A phenylalanine on a helix of the target, the bacterial nuclear protein SET, marked the binding site. It lay beside an arginine, in a nonpolar patch bordered by charged and polar side chains.

Target sequence, possibly one domain of the protein: MKKRLRNEHPLVIFKKSKIHGIGGFARADIQRGIRIIEYVGPKLAKAEAQAELEKQNSYIFTLDDDYDIDGSVEWNLARFINHGCQPNCEAEIDRDRIWILARRSIKAGEELTYNYSYDLDDYENRPCHCGAQGCVGYMVAERYFTRLRDRQKA

Starting minibinder, 65 residues: QFFDFEGWTLADFDEAIEELQRALKELEAQIDASDDDDDELILEYIEAMLEYDRVMRAYRALRRQ

The binder's second helix ran across target I22, F80 and R79, while its first helix met target K16. All structures were computer models, and every effect on binding was predicted from them rather than measured. Each variant was built on, and compared with, the best design so far, called the template.

## Variant 1: I46F

Introducing I46F gave a decline in predicted binding. Binder I46, on helix 2, had rested against target I22 and F80, and the variant could not be placed reliably. A rigid ring may have fitted that space poorly. The starting design remained the template.

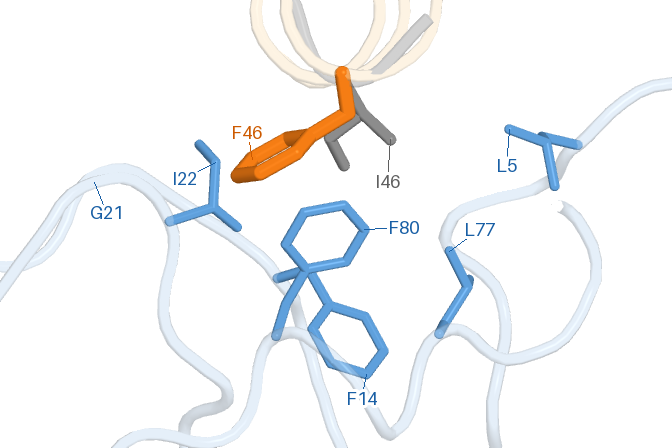
I46F laid onto the earlier pose near target F14, I22 and F80, with the old side chain gray, the new one orange and target residues blue. Throughout, dashed lines are the polar contacts of just the one model drawn; the text follows the consensus of the predictions, so the two can differ.

## Variant 2: Y45W/I46M/R60N

Y45W/I46M/R60N was a likely improvement and became the template. Binder W45 reached target G21 and F80 as well as I22. M46 traded target I22 for L5 and F14 while keeping F80, perhaps because a flexible chain could settle where phenylalanine could not. Farther along helix 2, N60 kept the hydrogen bond to target Q56 and added one to the K55 backbone. No mutation could be credited individually.

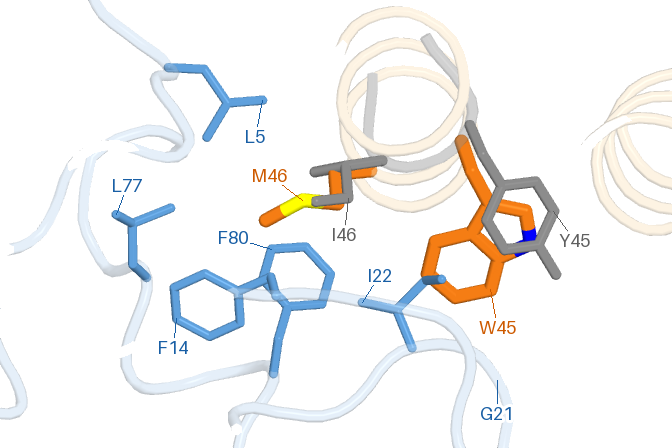
I46M and Y45W with target L5, F14, G21, I22 and F80.

## Variant 3: R57Q

Adding R57Q was expected to weaken binding, and it was dropped. Binder R57, on helix 2, had formed a salt bridge with target E52 and lain against K55 and N57. Glutamine removed the charge and shortened the side chain, but without a dependable pose the cause stayed uncertain.

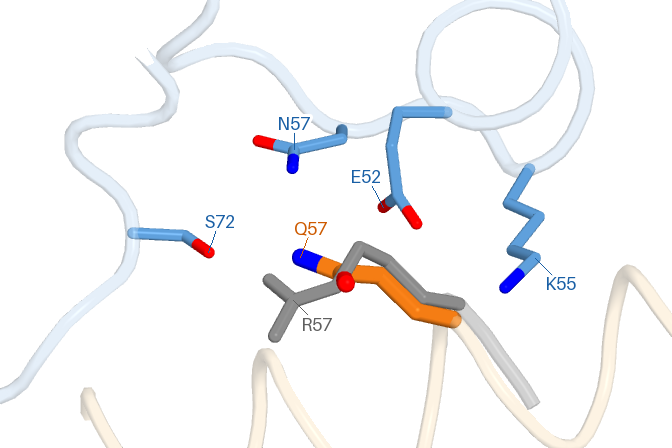
R57Q with target E52, K55, N57 and S72.

## Variant 4: L50I

Against the template, the computed outcome for L50I was a gain, and it was carried forward. In the middle of helix 2, isoleucine kept leucine's contacts with target E74 and R79 and added F80, which binder M49 now also touched. Branching closer to the backbone apparently suited the surface around that ring.

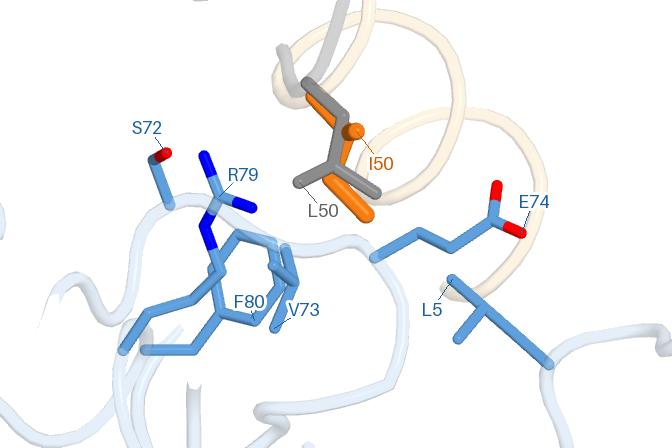
L50I with target E74, R79 and F80.

## Variant 5: F2R/E28S/I42V

Introducing F2R/E28S/I42V produced no real shift in predicted binding, so the template stood. Binder loop position 2 had no lasting target contact either way, and S28 on helix 1 only grazed target K16. On helix 2, the smaller V42 met target F14, K15 and I22 just as isoleucine had.

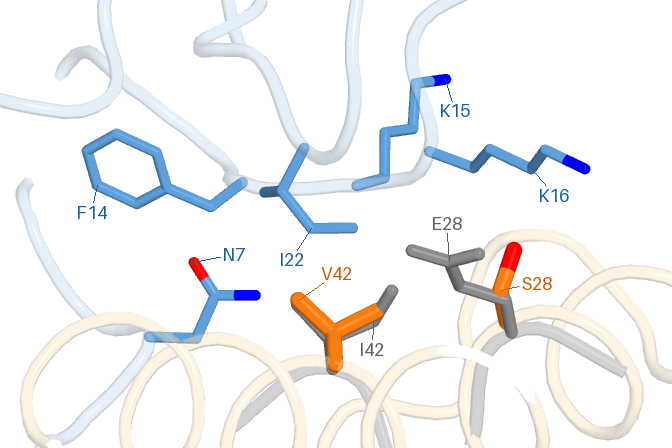
I42V and E28S with target F14, K15, K16 and I22.

## Variant 6: L43V

L43V was likely a wash and was not kept. Binder L43, on helix 2, had spanned target loop residues L5, R6 and N7, whereas valine reached only L5. The other contacts seemed to matter little in this template.

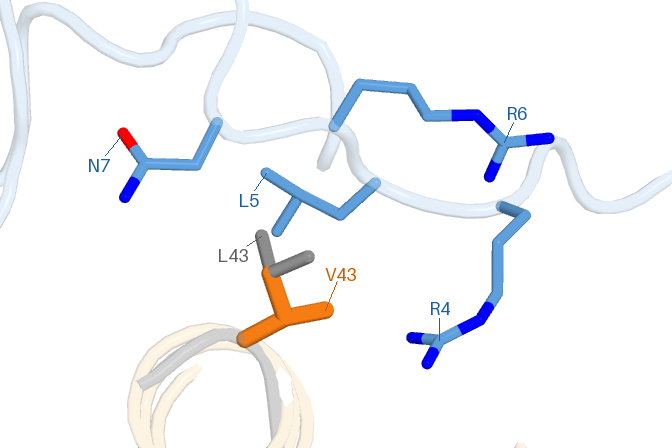
L43V with target L5, R6 and N7.

## Variant 7: I31L/D39N/R57E

Adding I31L/D39N/R57E was predicted to make binding much weaker, and the set was discarded. Binder position 57 went from pairing with target E52 to placing a negative charge beside it. Repulsion was a plausible cause, though L31 also loosened helix 1's contact with target K16, and binder E47 left target L5. N39 preserved the hydrogen bond to target N7.

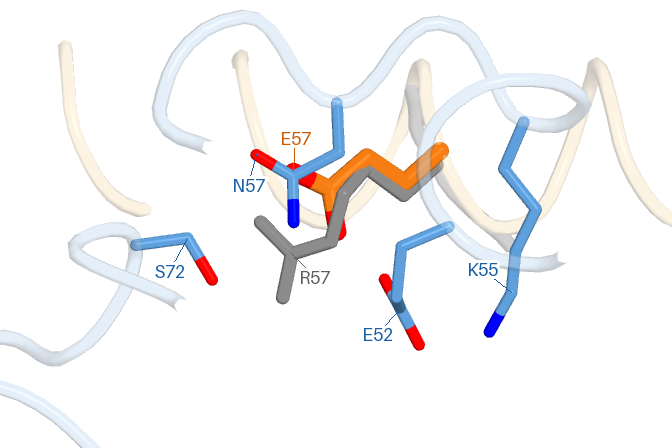
R57E with target E52, K55, N57 and S72.

## Variant 8: E47I/I50Y/R64D

Relative to the template, the modelled outcome for E47I/I50Y/R64D was a large loss, and none was kept. Binder Y50 met target V73 and E74 but no longer R79 or F80. I47 and D64 only skimmed their predecessors' partners, target L5 and E54. Binder M46 and M49 lost target I22 and F80 respectively, and binder D53 lost its salt bridge to target R79. The bulky tyrosine may have displaced helix 2, but it was not tested alone.

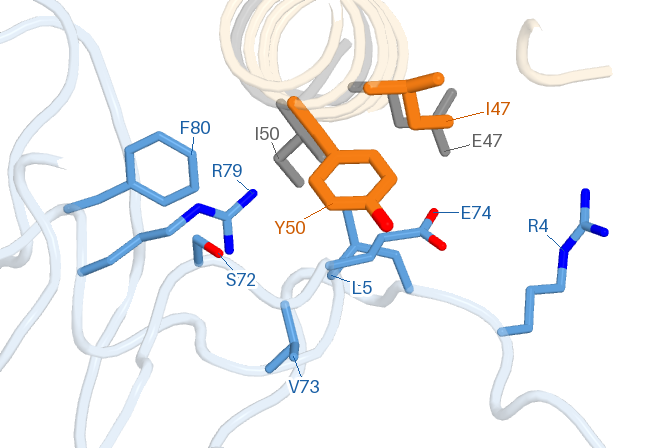
I50Y and E47I with target L5, V73, E74, R79 and F80.

## Variant 9: M49Y/D53Y/M56Y

Introducing M49Y/D53Y/M56Y on helix 2 brought a steep decline in predicted binding, leaving the template unchanged. Binder Y49 kept target F80 and hydrogen-bonded to Y59, while binder position 56 stayed marginal. Y53 formed hydrogen bonds along target Q56 to S58 but gave up the salt bridge to R79, and binder N60 lost its bond to the target K55 backbone. The new contacts perhaps could not repay the lost charge pairing and added bulk.

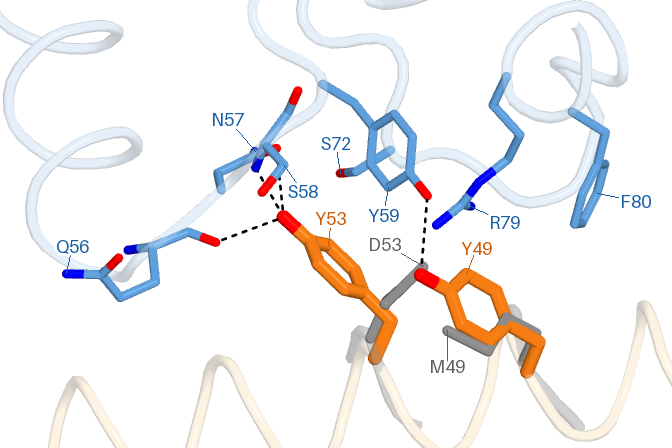
D53Y and M49Y with target N57, Y59, R79 and F80.

## Variant 10: F2R

F2R alone was likely neutral and was set aside. Neither side chain held this binder loop against the target, and a new contact between binder D37 and target K15 brought no evident benefit.

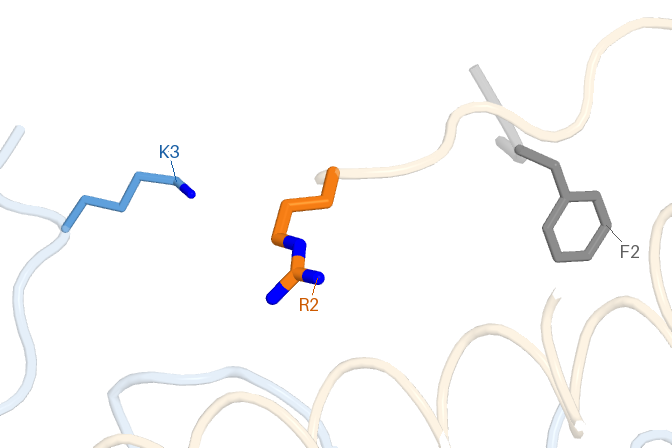
F2R near target K3, with the old binder laid onto the new pose.

## Variant 11: F2R/I31Y/R64L

Adding F2R/I31Y/R64L was expected to tighten binding, and this became the template. Binder Y31 lay against target K16, as isoleucine had. Binder E28 now formed a salt bridge with that lysine, and W45 reached it too while leaving target F80. R2 only brushed target E74, and L64 retained little contact with target E54. Aromatic rings and carboxylates both suit lysine, so enclosing it may have helped, although I31Y was never isolated.

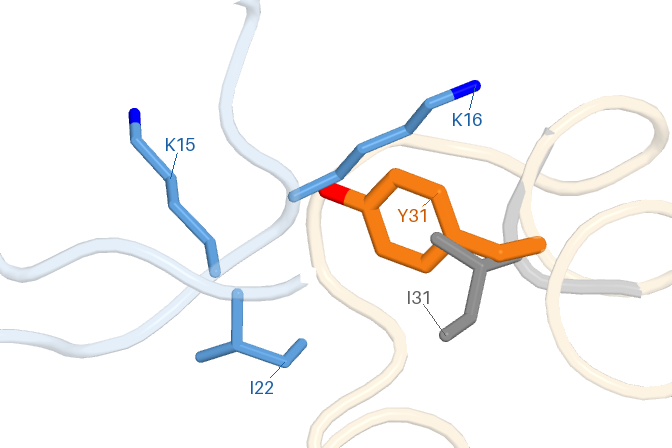
I31Y with target K15, K16 and I22.

## Variant 12: S34A

Compared with the template, the predicted outcome for S34A was a wash, and it was not adopted. Neither residue at this helix 1 position engaged the target steadily. A salt bridge appeared between binder D37 and target K15 without apparent effect.

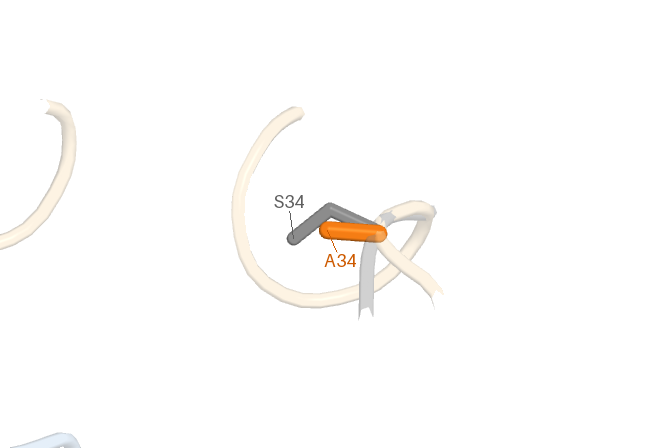
S34A, with no target residue near enough to draw.

## Variant 13: W45L/I50Q/R57W

Introducing W45L/I50Q/R57W sharply lowered predicted binding, and the template stood. Binder W45 had covered target K16, G21 and I22, I50 had met target L5, E74, R79 and F80, and R57 had touched target N57. No trustworthy pose emerged, so loss of nonpolar packing was only a possible explanation.

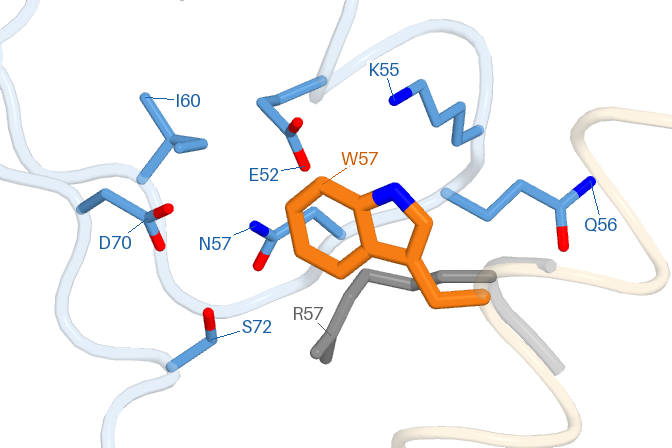
R57W laid onto the earlier pose near target E52, K55, N57 and S72.

## Variant 14: E28S/L43V

E28S/L43V was likely a setback and was dropped. Binder S28 replaced the salt bridge to target K16 with a hydrogen bond, and V43 lost target N7. Both mutations had appeared in neutral variants, but before E28 engaged the lysine. That suggested a mutation's cost could change as the surrounding interface developed.

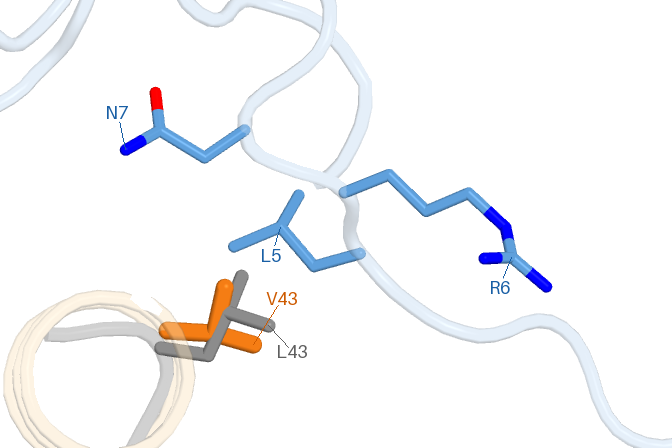
L43V with target L5, R6 and N7.

## Variant 15: D39T/W45D/N60S

Adding D39T/W45D/N60S was predicted to weaken binding greatly, and the variant was rejected. It could not be positioned with confidence. Binder D39 had hydrogen-bonded to target N7, and N60 to target K55 and Q56. Disturbing those bonds, or replacing the ring over target I22 with a small acid, could have contributed.

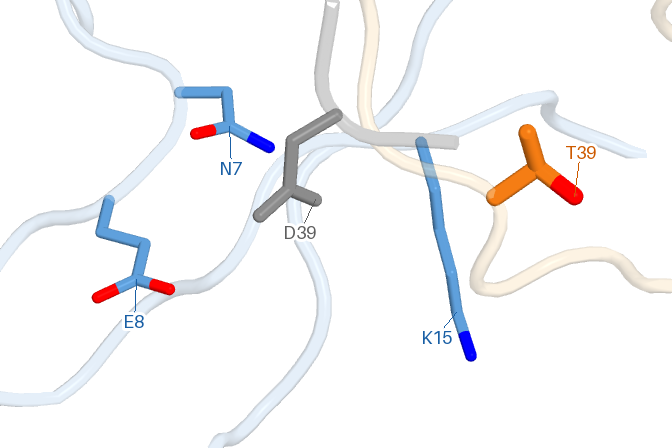
D39T laid onto the earlier pose near target N7, E8 and K15.

## Variant 16: Y31W/W45M/N60V

Against the template, the computed outcome for Y31W/W45M/N60V was a loss, and it went no further. Binder W31 still met target K16, but M45 retained only target I22, and E28 let go of the lysine. V60 touched target K55 and Q56 without asparagine's hydrogen bonds, and binder D53 lost its bond to target Y59. The cost may have been spread across these sites.

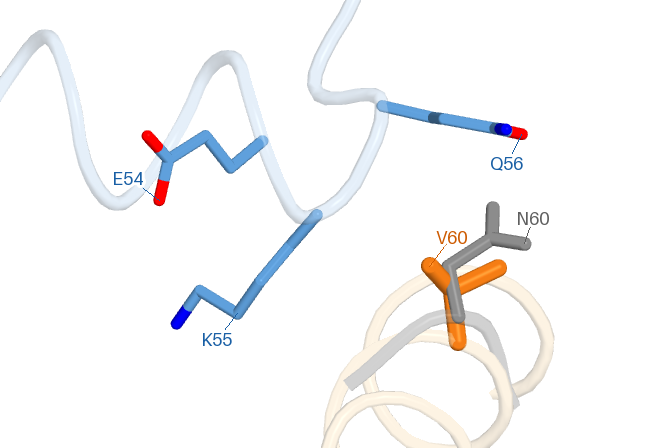
N60V with target E54, K55 and Q56.

## Variant 17: I42V/R57I

Introducing I42V/R57I improved predicted binding, and both mutations entered the template. Binder V42 kept target K15 and exchanged N7 and I22 for F14. Binder R57 by now lacked its salt bridge to target E52 and sat near the like-charged target R79. Isoleucine removed that charge and rested on target K55 and N57, perhaps supplying nonpolar contact that glutamine could not. I42V had appeared in a neutral variant, which pointed toward R57I without proving it.

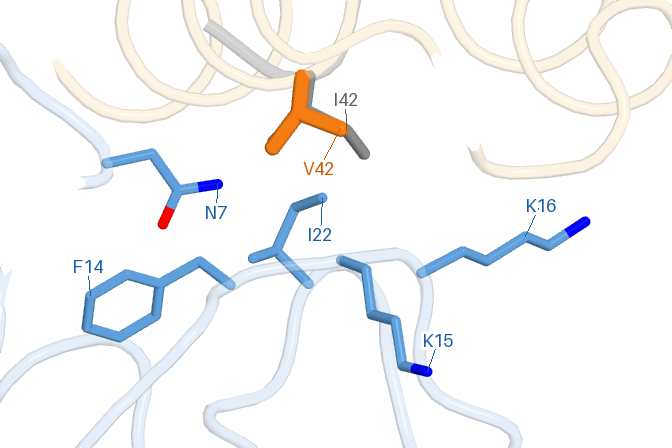
I42V with target N7, F14, K15 and I22.

## Variant 18: R2K

R2K was likely a wash and was not retained. The binder's lysine formed a salt bridge with target E74, which arginine had only grazed, but also approached the target's own K2. Attraction and repulsion may have cancelled.

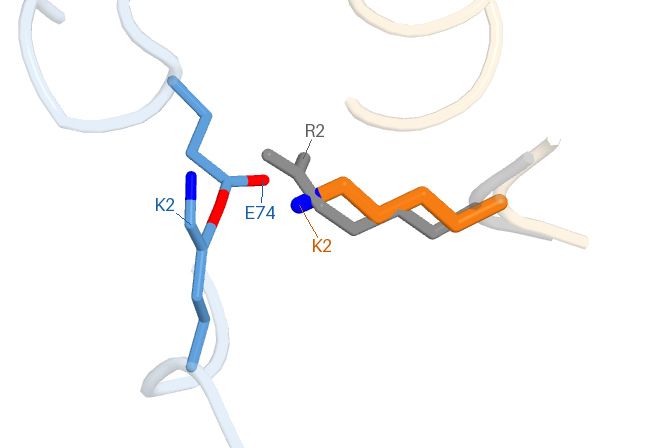
Binder R2K with target K2 and E74.

## The final template

Variant 17 was the best design overall, carrying F2R/I31Y/I42V/Y45W/I46M/L50I/R57I/R60N/R64L. It was predicted to bind far better than the start, with a confidently modelled interface.

Final sequence: QRFDFEGWTLADFDEAIEELQRALKELEAQYDASDDDDDELVLEWMEAMIEYDRVMIAYNALRLQ

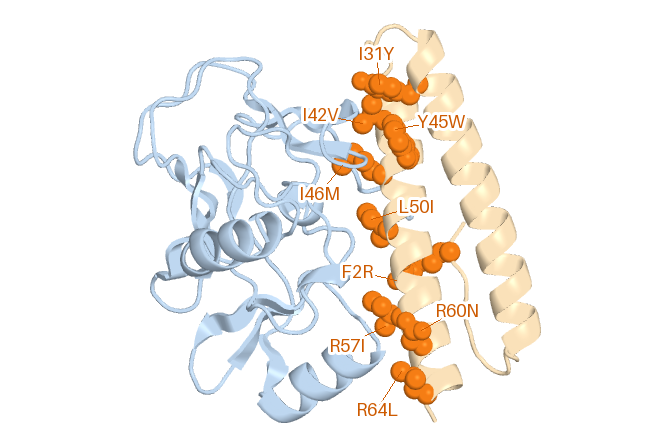
The final complex, with the target pale blue, the binder pale orange and side chains that differ from the start as orange spheres.

The predictions favored a nonpolar face on helix 2 over target F14, I22 and F80: tryptophan at binder position 45, flexible methionines at 46 and 49, and isoleucine at 50. Around it, they favored binder D53 pairing with target R79 and Y59, N60 hydrogen-bonding to target K55 and Q56, and D39 meeting target N7. Target K16 was best served by aromatic Y31 and W45 together with acidic E28 and D32. Binder position 57 accepted arginine or isoleucine, while 2, 34 and 42 tolerated the changes tried.

The predictions disfavored phenylalanine at binder position 46 and glutamine at 57. On the less direct evidence of combined mutations, they also argued against acids at 45 or 57, tyrosine at 50 or 53, and removing the polar partners at 28 and 60.